The target is a PIN domain-containing protein from Burkholderia: MKLLLDTRLLLWAAAGAAELPARAGALIEDPACTPLFSIASLWEIVITRGLDRDDFQVDPNVLRRNLLDDGYMELPITSAHALAVEQLPSIHRDPFDRLLVAQAISKGITLLTHDPAVARYPGPIRHV

The starting design is a 64-residue minibinder: GPESEMDILDRVLQNPKIRARMDRLAEFRGQHAGVSADEMFRLISENEEMSKVVMELFKLIAEQ

Structure prediction before any mutation:
Amino acid sequence: MKLLLDTRLLLWAAAGAAELPARAGALIEDPACTPLFSIASLWEIVITRGLDRDDFQVDPNVLRRNLLDDGYMELPITSAHALAVEQLPSIHRDPFDRLLVAQAISKGITLLTHDPAVARYPGPIRHV
Amino acid sequence: GPESEMDILDRVLQNPKIRARMDRLAEFRGQHAGVSADEMFRLISENEEMSKVVMELFKLIAEQ
Repeated sequence: MKLLLDTRLLLWAAAGAAELPARAGALIEDPACTPLFSIASLWEIVITRGLDRDDFQVDPNVLRRNLLDDGYMELPITSAHALAVEQLPSIHRDPFDRLLVAQAISKGITLLTHDPAVARYPGPIRHV
Repeated sequence: GPESEMDILDRVLQNPKIRARMDRLAEFRGQHAGVSADEMFRLISENEEMSKVVMELFKLIAEQ
């Protein structure tokens, strides 16, 4: 089963953070599951934290390398994904999460989230 | 690999339409100096204009 992590879960998983819900950790480690990350989450990090490496707590190049080395698959942004955002109901205004939801729907991939607002969207979403 | 990620970032950021959106987002961050990344994420998400800039950016990235 392919599991797309939202950006928060992705950062918690990559850091080994105690905030990662135990259920999400169990799914990520399950050999029947393949964890994925979207390139959109890397861009979210750049956008919110800037490109100044002196002030940057998370290097997106290092994060991406570590995720790939740990067996995560990368999901690119396509025009179909960006256009599908316009078809989503107006549940919240977060452009980063809305893109991840659209990607999950377009690819038939389960999106894992800890955010109850994201869990309200239609589609293959699993609230952990 | 790593060249693929670096190449994507470098090439994408050289696109003037993408740089314009990144510059707009950087200007917004500068107006809110000292906020955490979590707070910056929320500020961008709650700002209609900045959310539109992010969506325009994703559409442009998808075209690369």

The site is mostly helical. Target Trp43 and Ile47 meet nonpolar side chains from binder helices 1, 2 and 4, while target Pro95 and Phe96 lie against helix 4. Binder helix 3 covers a more polar area around target Glu44 and Asp94. All structures and binding effects here are computed estimates, not measurements. Each round mutates the best design so far, called the reference, and is compared with it.

If we introduce Leu13→Ile + Ala62→His, we see far looser predicted binding. In the reference, binder Leu13 rests on target Trp43, and binder Ala62 on target Ile77 and Thr78. The variant cannot be placed reliably on the target, so its contacts are unknown, and neither mutation can be singled out. Both are dropped.

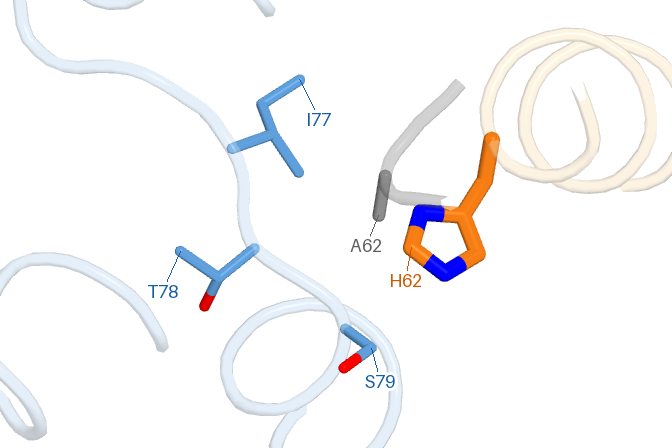
Ala62→His beside target Ile77, Thr78 and Ser79, with the old side chain gray, the new one orange and target residues blue. Here and below, any dashes link polar atoms that lie close in one sampled model; the description keeps to bonds found in a majority of the models.

Introduce Phe58→His and what you get is no real shift in predicted binding. From helix 4, the phenylalanine reaches target Ala40, Ile77, Phe96 and Leu99. The smaller, more polar histidine keeps only Leu99, and the contacts do not explain why this costs so little. Phe58 stays.

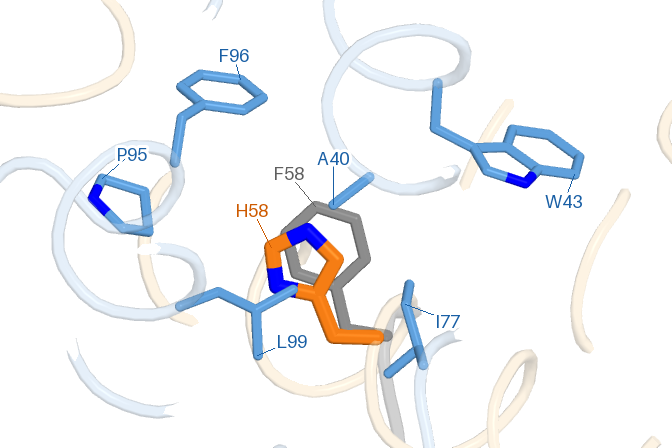
Phe58→His among target Ala40, Ile77, Phe96 and Leu99.

Arg29→Phe yields a binder expected to grip the target far less firmly than the reference. The arginine, on helix 2, hydrogen-bonds to the backbone of target Ile47. Phenylalanine lies against target Ile47 and Leu51 but has no side-chain donor, and its nonpolar contact apparently cannot replace that bond. Arg29 is kept.

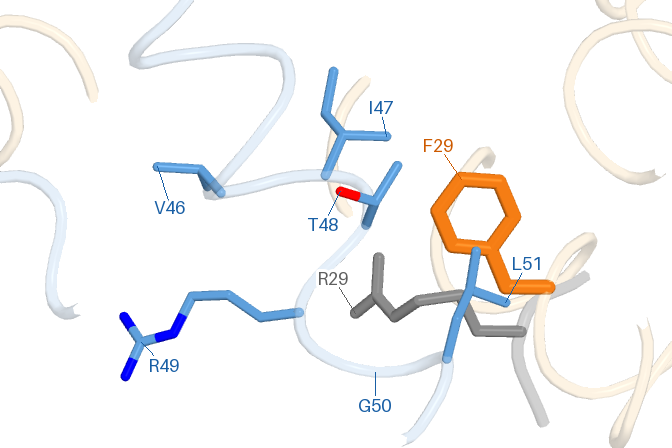
Arg29→Phe beside target residues Val46 through Leu51.

If we introduce Pro2→Trp, predicted binding holds steady. This position lies in a loop at the binder's N-terminus, where neither residue makes lasting contact with the target. The reference is unchanged.

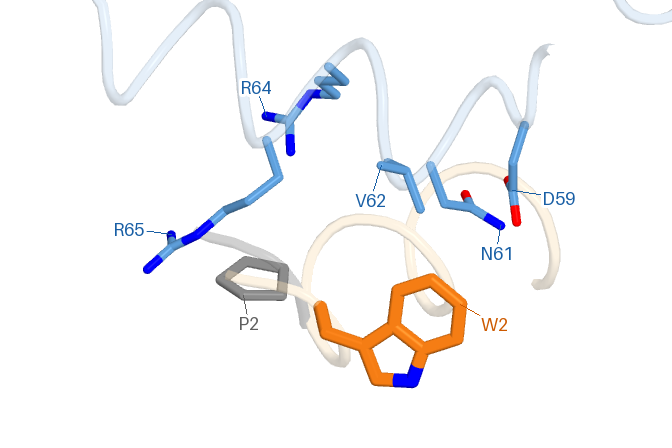
Pro2→Trp with target Asp59, Asn61, Arg64 and Arg65.

Introduce Ile8→Tyr and you get a large improvement in predicted binding. The isoleucine, on helix 1, has no consistent partner on the target. Tyrosine reaches target Ile39, Trp43 and Arg64 and hydrogen-bonds to Trp43, while binder Leu9 picks up target Asn61 and binder Met22 picks up target Val46. The larger ring probably covers surface that isoleucine leaves unused. This variant becomes the reference.

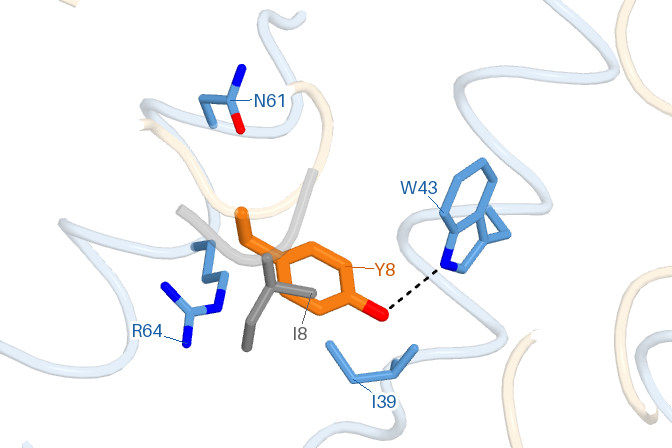
Ile8→Tyr with target Ile39, Trp43, Asn61 and Arg64, the old binder laid onto the new pose.

Val54→Leu yields a binder modelled to hold the target less firmly. Both side chains sit against target Pro95 and Phe96 from helix 4, but contacts shift along helix 3: binder Met40 loses target Thr48, and binder Ser45 trades target Asp94 for Arg93. The longer leucine may disturb an already snug fit. Val54 stays.

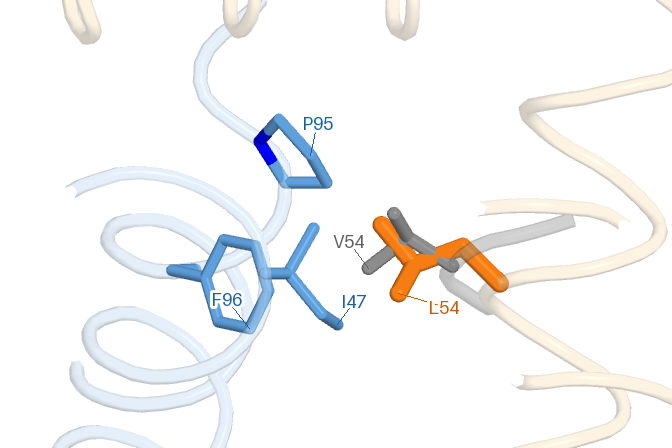
Val54→Leu near target Ile47, Pro95 and Phe96.

With Glu48→Phe, what we see is about the same predicted binding. Glutamate and phenylalanine alike only graze target Arg93 from helix 4, so there seems to be little for either a charge or a ring to engage. The mutation is not kept.

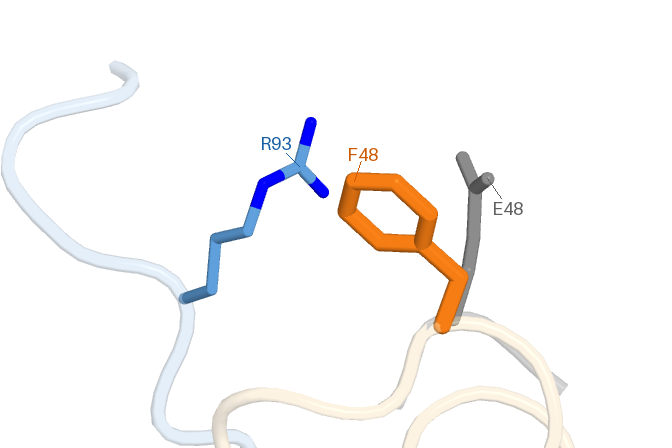
Glu48→Phe next to target Arg93.

Introduce Arg29→Asp and the result is a steep decline in predicted binding. Aspartate touches target Leu51, but the hydrogen bond to the target Ile47 backbone disappears, and binder Tyr8 loses its hold on target Trp43. Like phenylalanine, aspartate lacks arginine's reach and donor groups, which suggests that the backbone bond helps seat the binder. Arg29 remains.

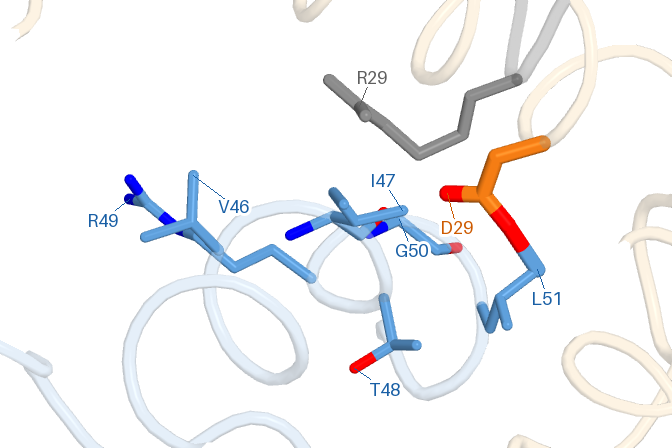
Arg29→Asp with target Ile47, Gly50 and Leu51.

Glu48→Trp + Phe58→Ile yields a binder with a far weaker predicted grip. Binder Trp48 finds no stable partner, and binder Ile58 keeps target Phe96 and Leu99 but gives up Ala40 and Ile77. Histidine loses those contacts too without a penalty, so their loss alone is no explanation. A flat ring at position 58 may matter, but this round does not separate the mutations. Neither is carried forward.

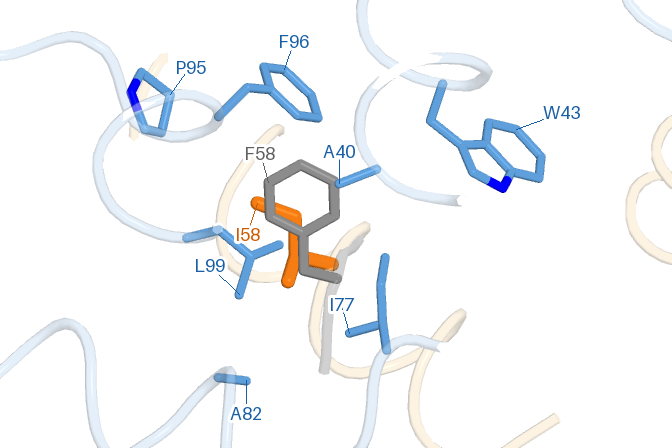
Phe58→Ile among target Ala40, Ile77, Phe96 and Leu99.

If we introduce Leu25→Val, computed binding stays level. The shorter side chain still meets target Ile47 from helix 2, and binder Ile44 and Val54 now touch that residue too, perhaps making up for the lost bulk. The reference keeps Leu25.

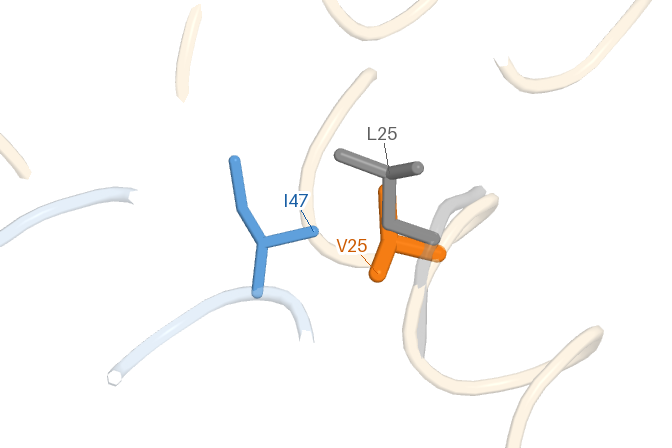
Leu25→Val beside target Ile47.

Introduce Leu9→Phe and what you get is an improvement in predicted binding. On helix 1, leucine contacts target Trp43, Val46, Pro60 and Asn61. Phenylalanine retains these, adds target Leu42, and hydrogen-bonds through its own backbone to Asn61. The broader side chain plausibly fills this largely nonpolar patch better. Phe9 joins Tyr8 in the reference.

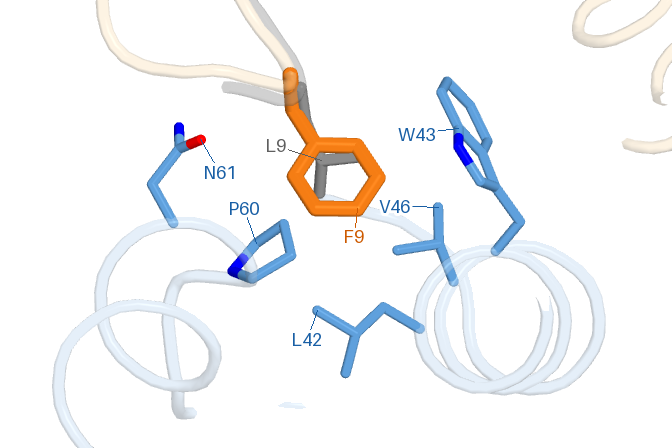
Leu9→Phe among target Leu42, Trp43, Val46, Pro60 and Asn61.

Asp7→Glu + Phe41→Lys yields a binder predicted to grip more firmly. In the loop before helix 1, Glu7 preserves the aspartate's contact with target Asn61 and its salt bridge to target Arg65. On helix 3, Phe41 lies against target Glu44, Thr48, Asp94 and Phe96. Lysine gives up Thr48 but forms salt bridges with target Glu44, Asp94 and Asp97. A positive charge should suit this acidic cluster better than a nonpolar ring, though neither mutation is tested alone. Both enter the reference.

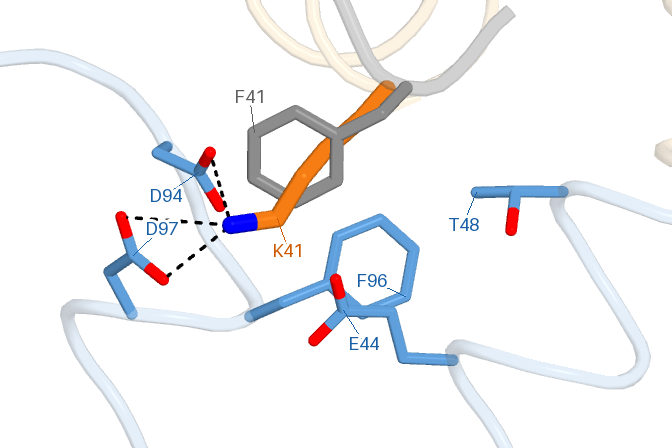
Phe41→Lys with target Glu44, Thr48, Asp94, Phe96 and Asp97.

If we introduce Lys41→Thr, we see little change in predicted binding. Threonine replaces the salt bridges with a hydrogen bond to target Glu44. The positive charge therefore looks dispensable: a polar group may be enough here, or binder Glu7 may contribute more than its contacts suggest. Lys41 stays.

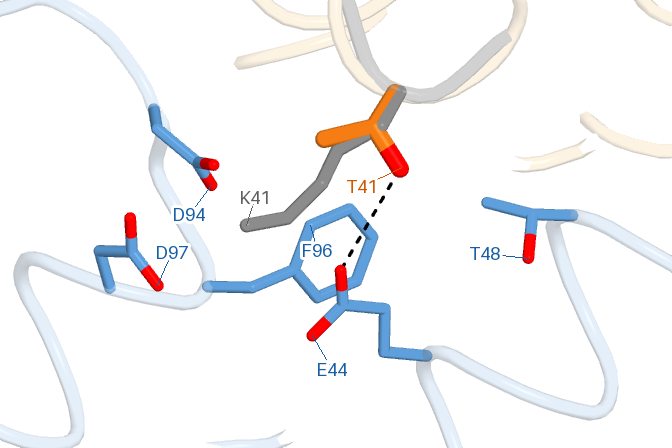
Lys41→Thr with target Glu44, Asp94, Phe96 and Asp97.

Introduce Asp10→Thr and you get essentially no shift in modelled binding. The aspartate on helix 1 just brushes target Asn61, whereas threonine hydrogen-bonds to it. Such a bond may gain little if it merely replaces bonds to water. The reference retains Asp10.

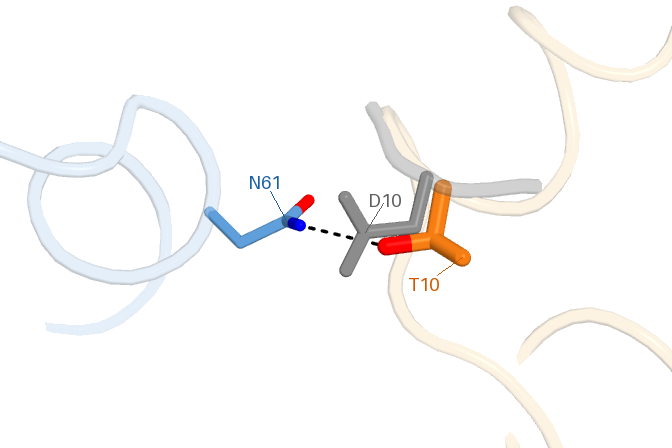
Asp10→Thr beside target Asn61.

Tyr8→Trp yields a binder expected to hold about as firmly as the reference. Tryptophan keeps target Ile39, Trp43 and Arg64 and adds Leu42 and Pro60, but lacks the tyrosine's hydrogen bonds. Neighboring binder Phe9 loses its packing against target Leu42 and Asn61. A large aromatic surface, which isoleucine lacks, seems to be the useful common feature. Tyr8 stays.

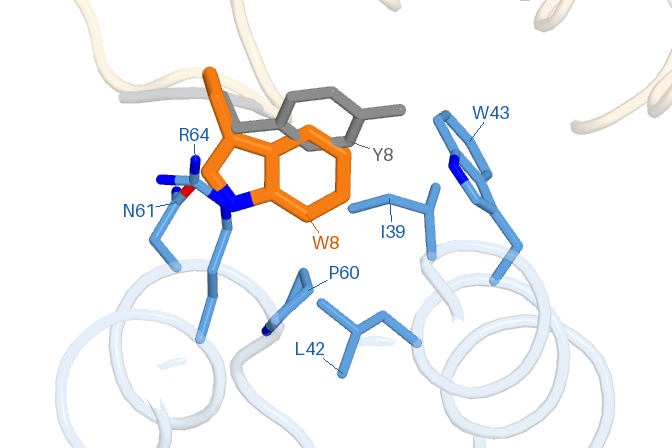
Tyr8→Trp among target Ile39, Leu42, Trp43, Pro60 and Arg64.

With Asp10→Ser, we see steady predicted binding. Serine makes no lasting target contact, where aspartate has a marginal one with Asn61. The salt bridge between binder Glu7 and target Arg65 also goes, without evident cost. The reference is unchanged.

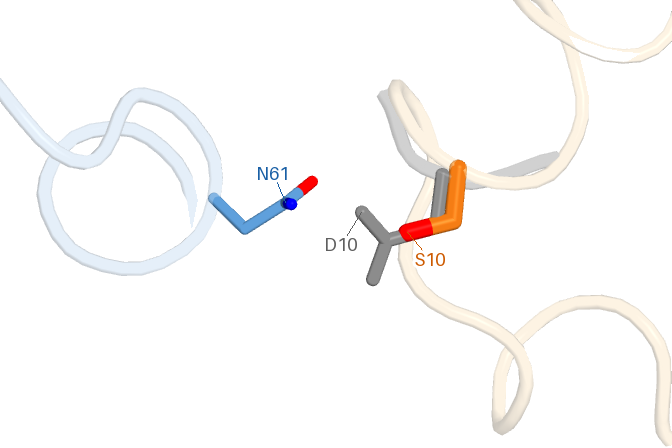
Asp10→Ser near target Asn61.

Introduce Phe9→Tyr and the prediction shows no appreciable shift in binding. Tyrosine keeps target Trp43 and Pro60 and the backbone hydrogen bond to target Asn61, while touching Val46 in place of Leu42. Either ring appears to serve, with no net benefit from the hydroxyl. Phe9 is kept.

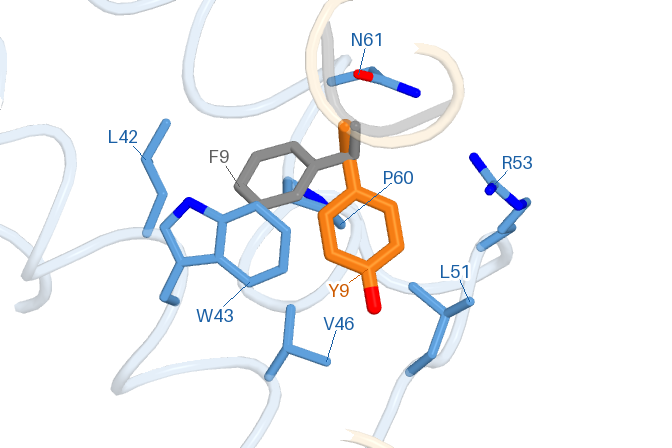
Phe9→Tyr among target Leu42, Trp43, Val46, Pro60 and Asn61.

The best design of the series carries Asp7→Glu + Ile8→Tyr + Leu9→Phe + Phe41→Lys. It is predicted to bind far better than the start, and its interface is modelled with confidence.

Its sequence is: GPESEMEYFDRVLQNPKIRARMDRLAEFRGQHAGVSADEMKRLISENEEMSKVVMELFKLIAEQ

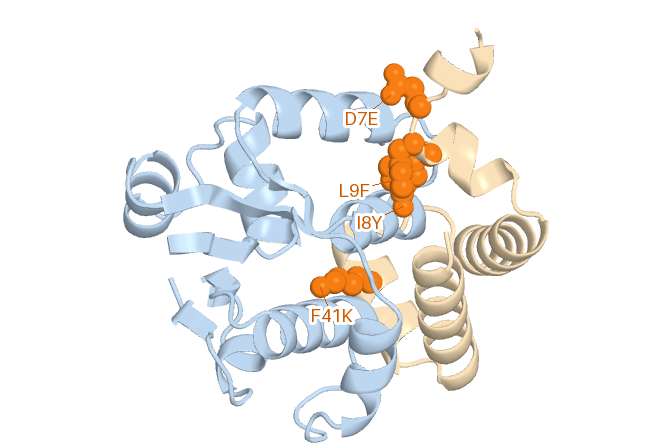
The whole final complex, with the target pale blue, the binder pale orange and the side chains that differ from the start as orange spheres.

Against this target, the predictions favor aromatic side chains at binder positions 8 and 9, covering the surface around target Trp43. Tyrosine or tryptophan serves at 8, the site of the largest gain, and phenylalanine or tyrosine at 9. They also favor arginine at binder position 29, where it can donate a hydrogen bond to the target Ile47 backbone. At binder position 41, facing target Glu44, Asp94 and Asp97, lysine and threonine do about equally well. This points to a polar residue, although its advantage over phenylalanine is seen only together with binder Glu7.

On binder helix 4, the predictions prefer valine to leucine at 54, against target Pro95 and Phe96, and accept phenylalanine or histidine at 58. The substitutions tried singly at binder positions 2, 10, 25 and 48 make little difference. The changes to avoid are a nonpolar ring or an acid at 29, added bulk at 54, and the pairs Leu13→Ile + Ala62→His and Glu48→Trp + Phe58→Ile, whose large predicted losses cannot be assigned to a single mutation.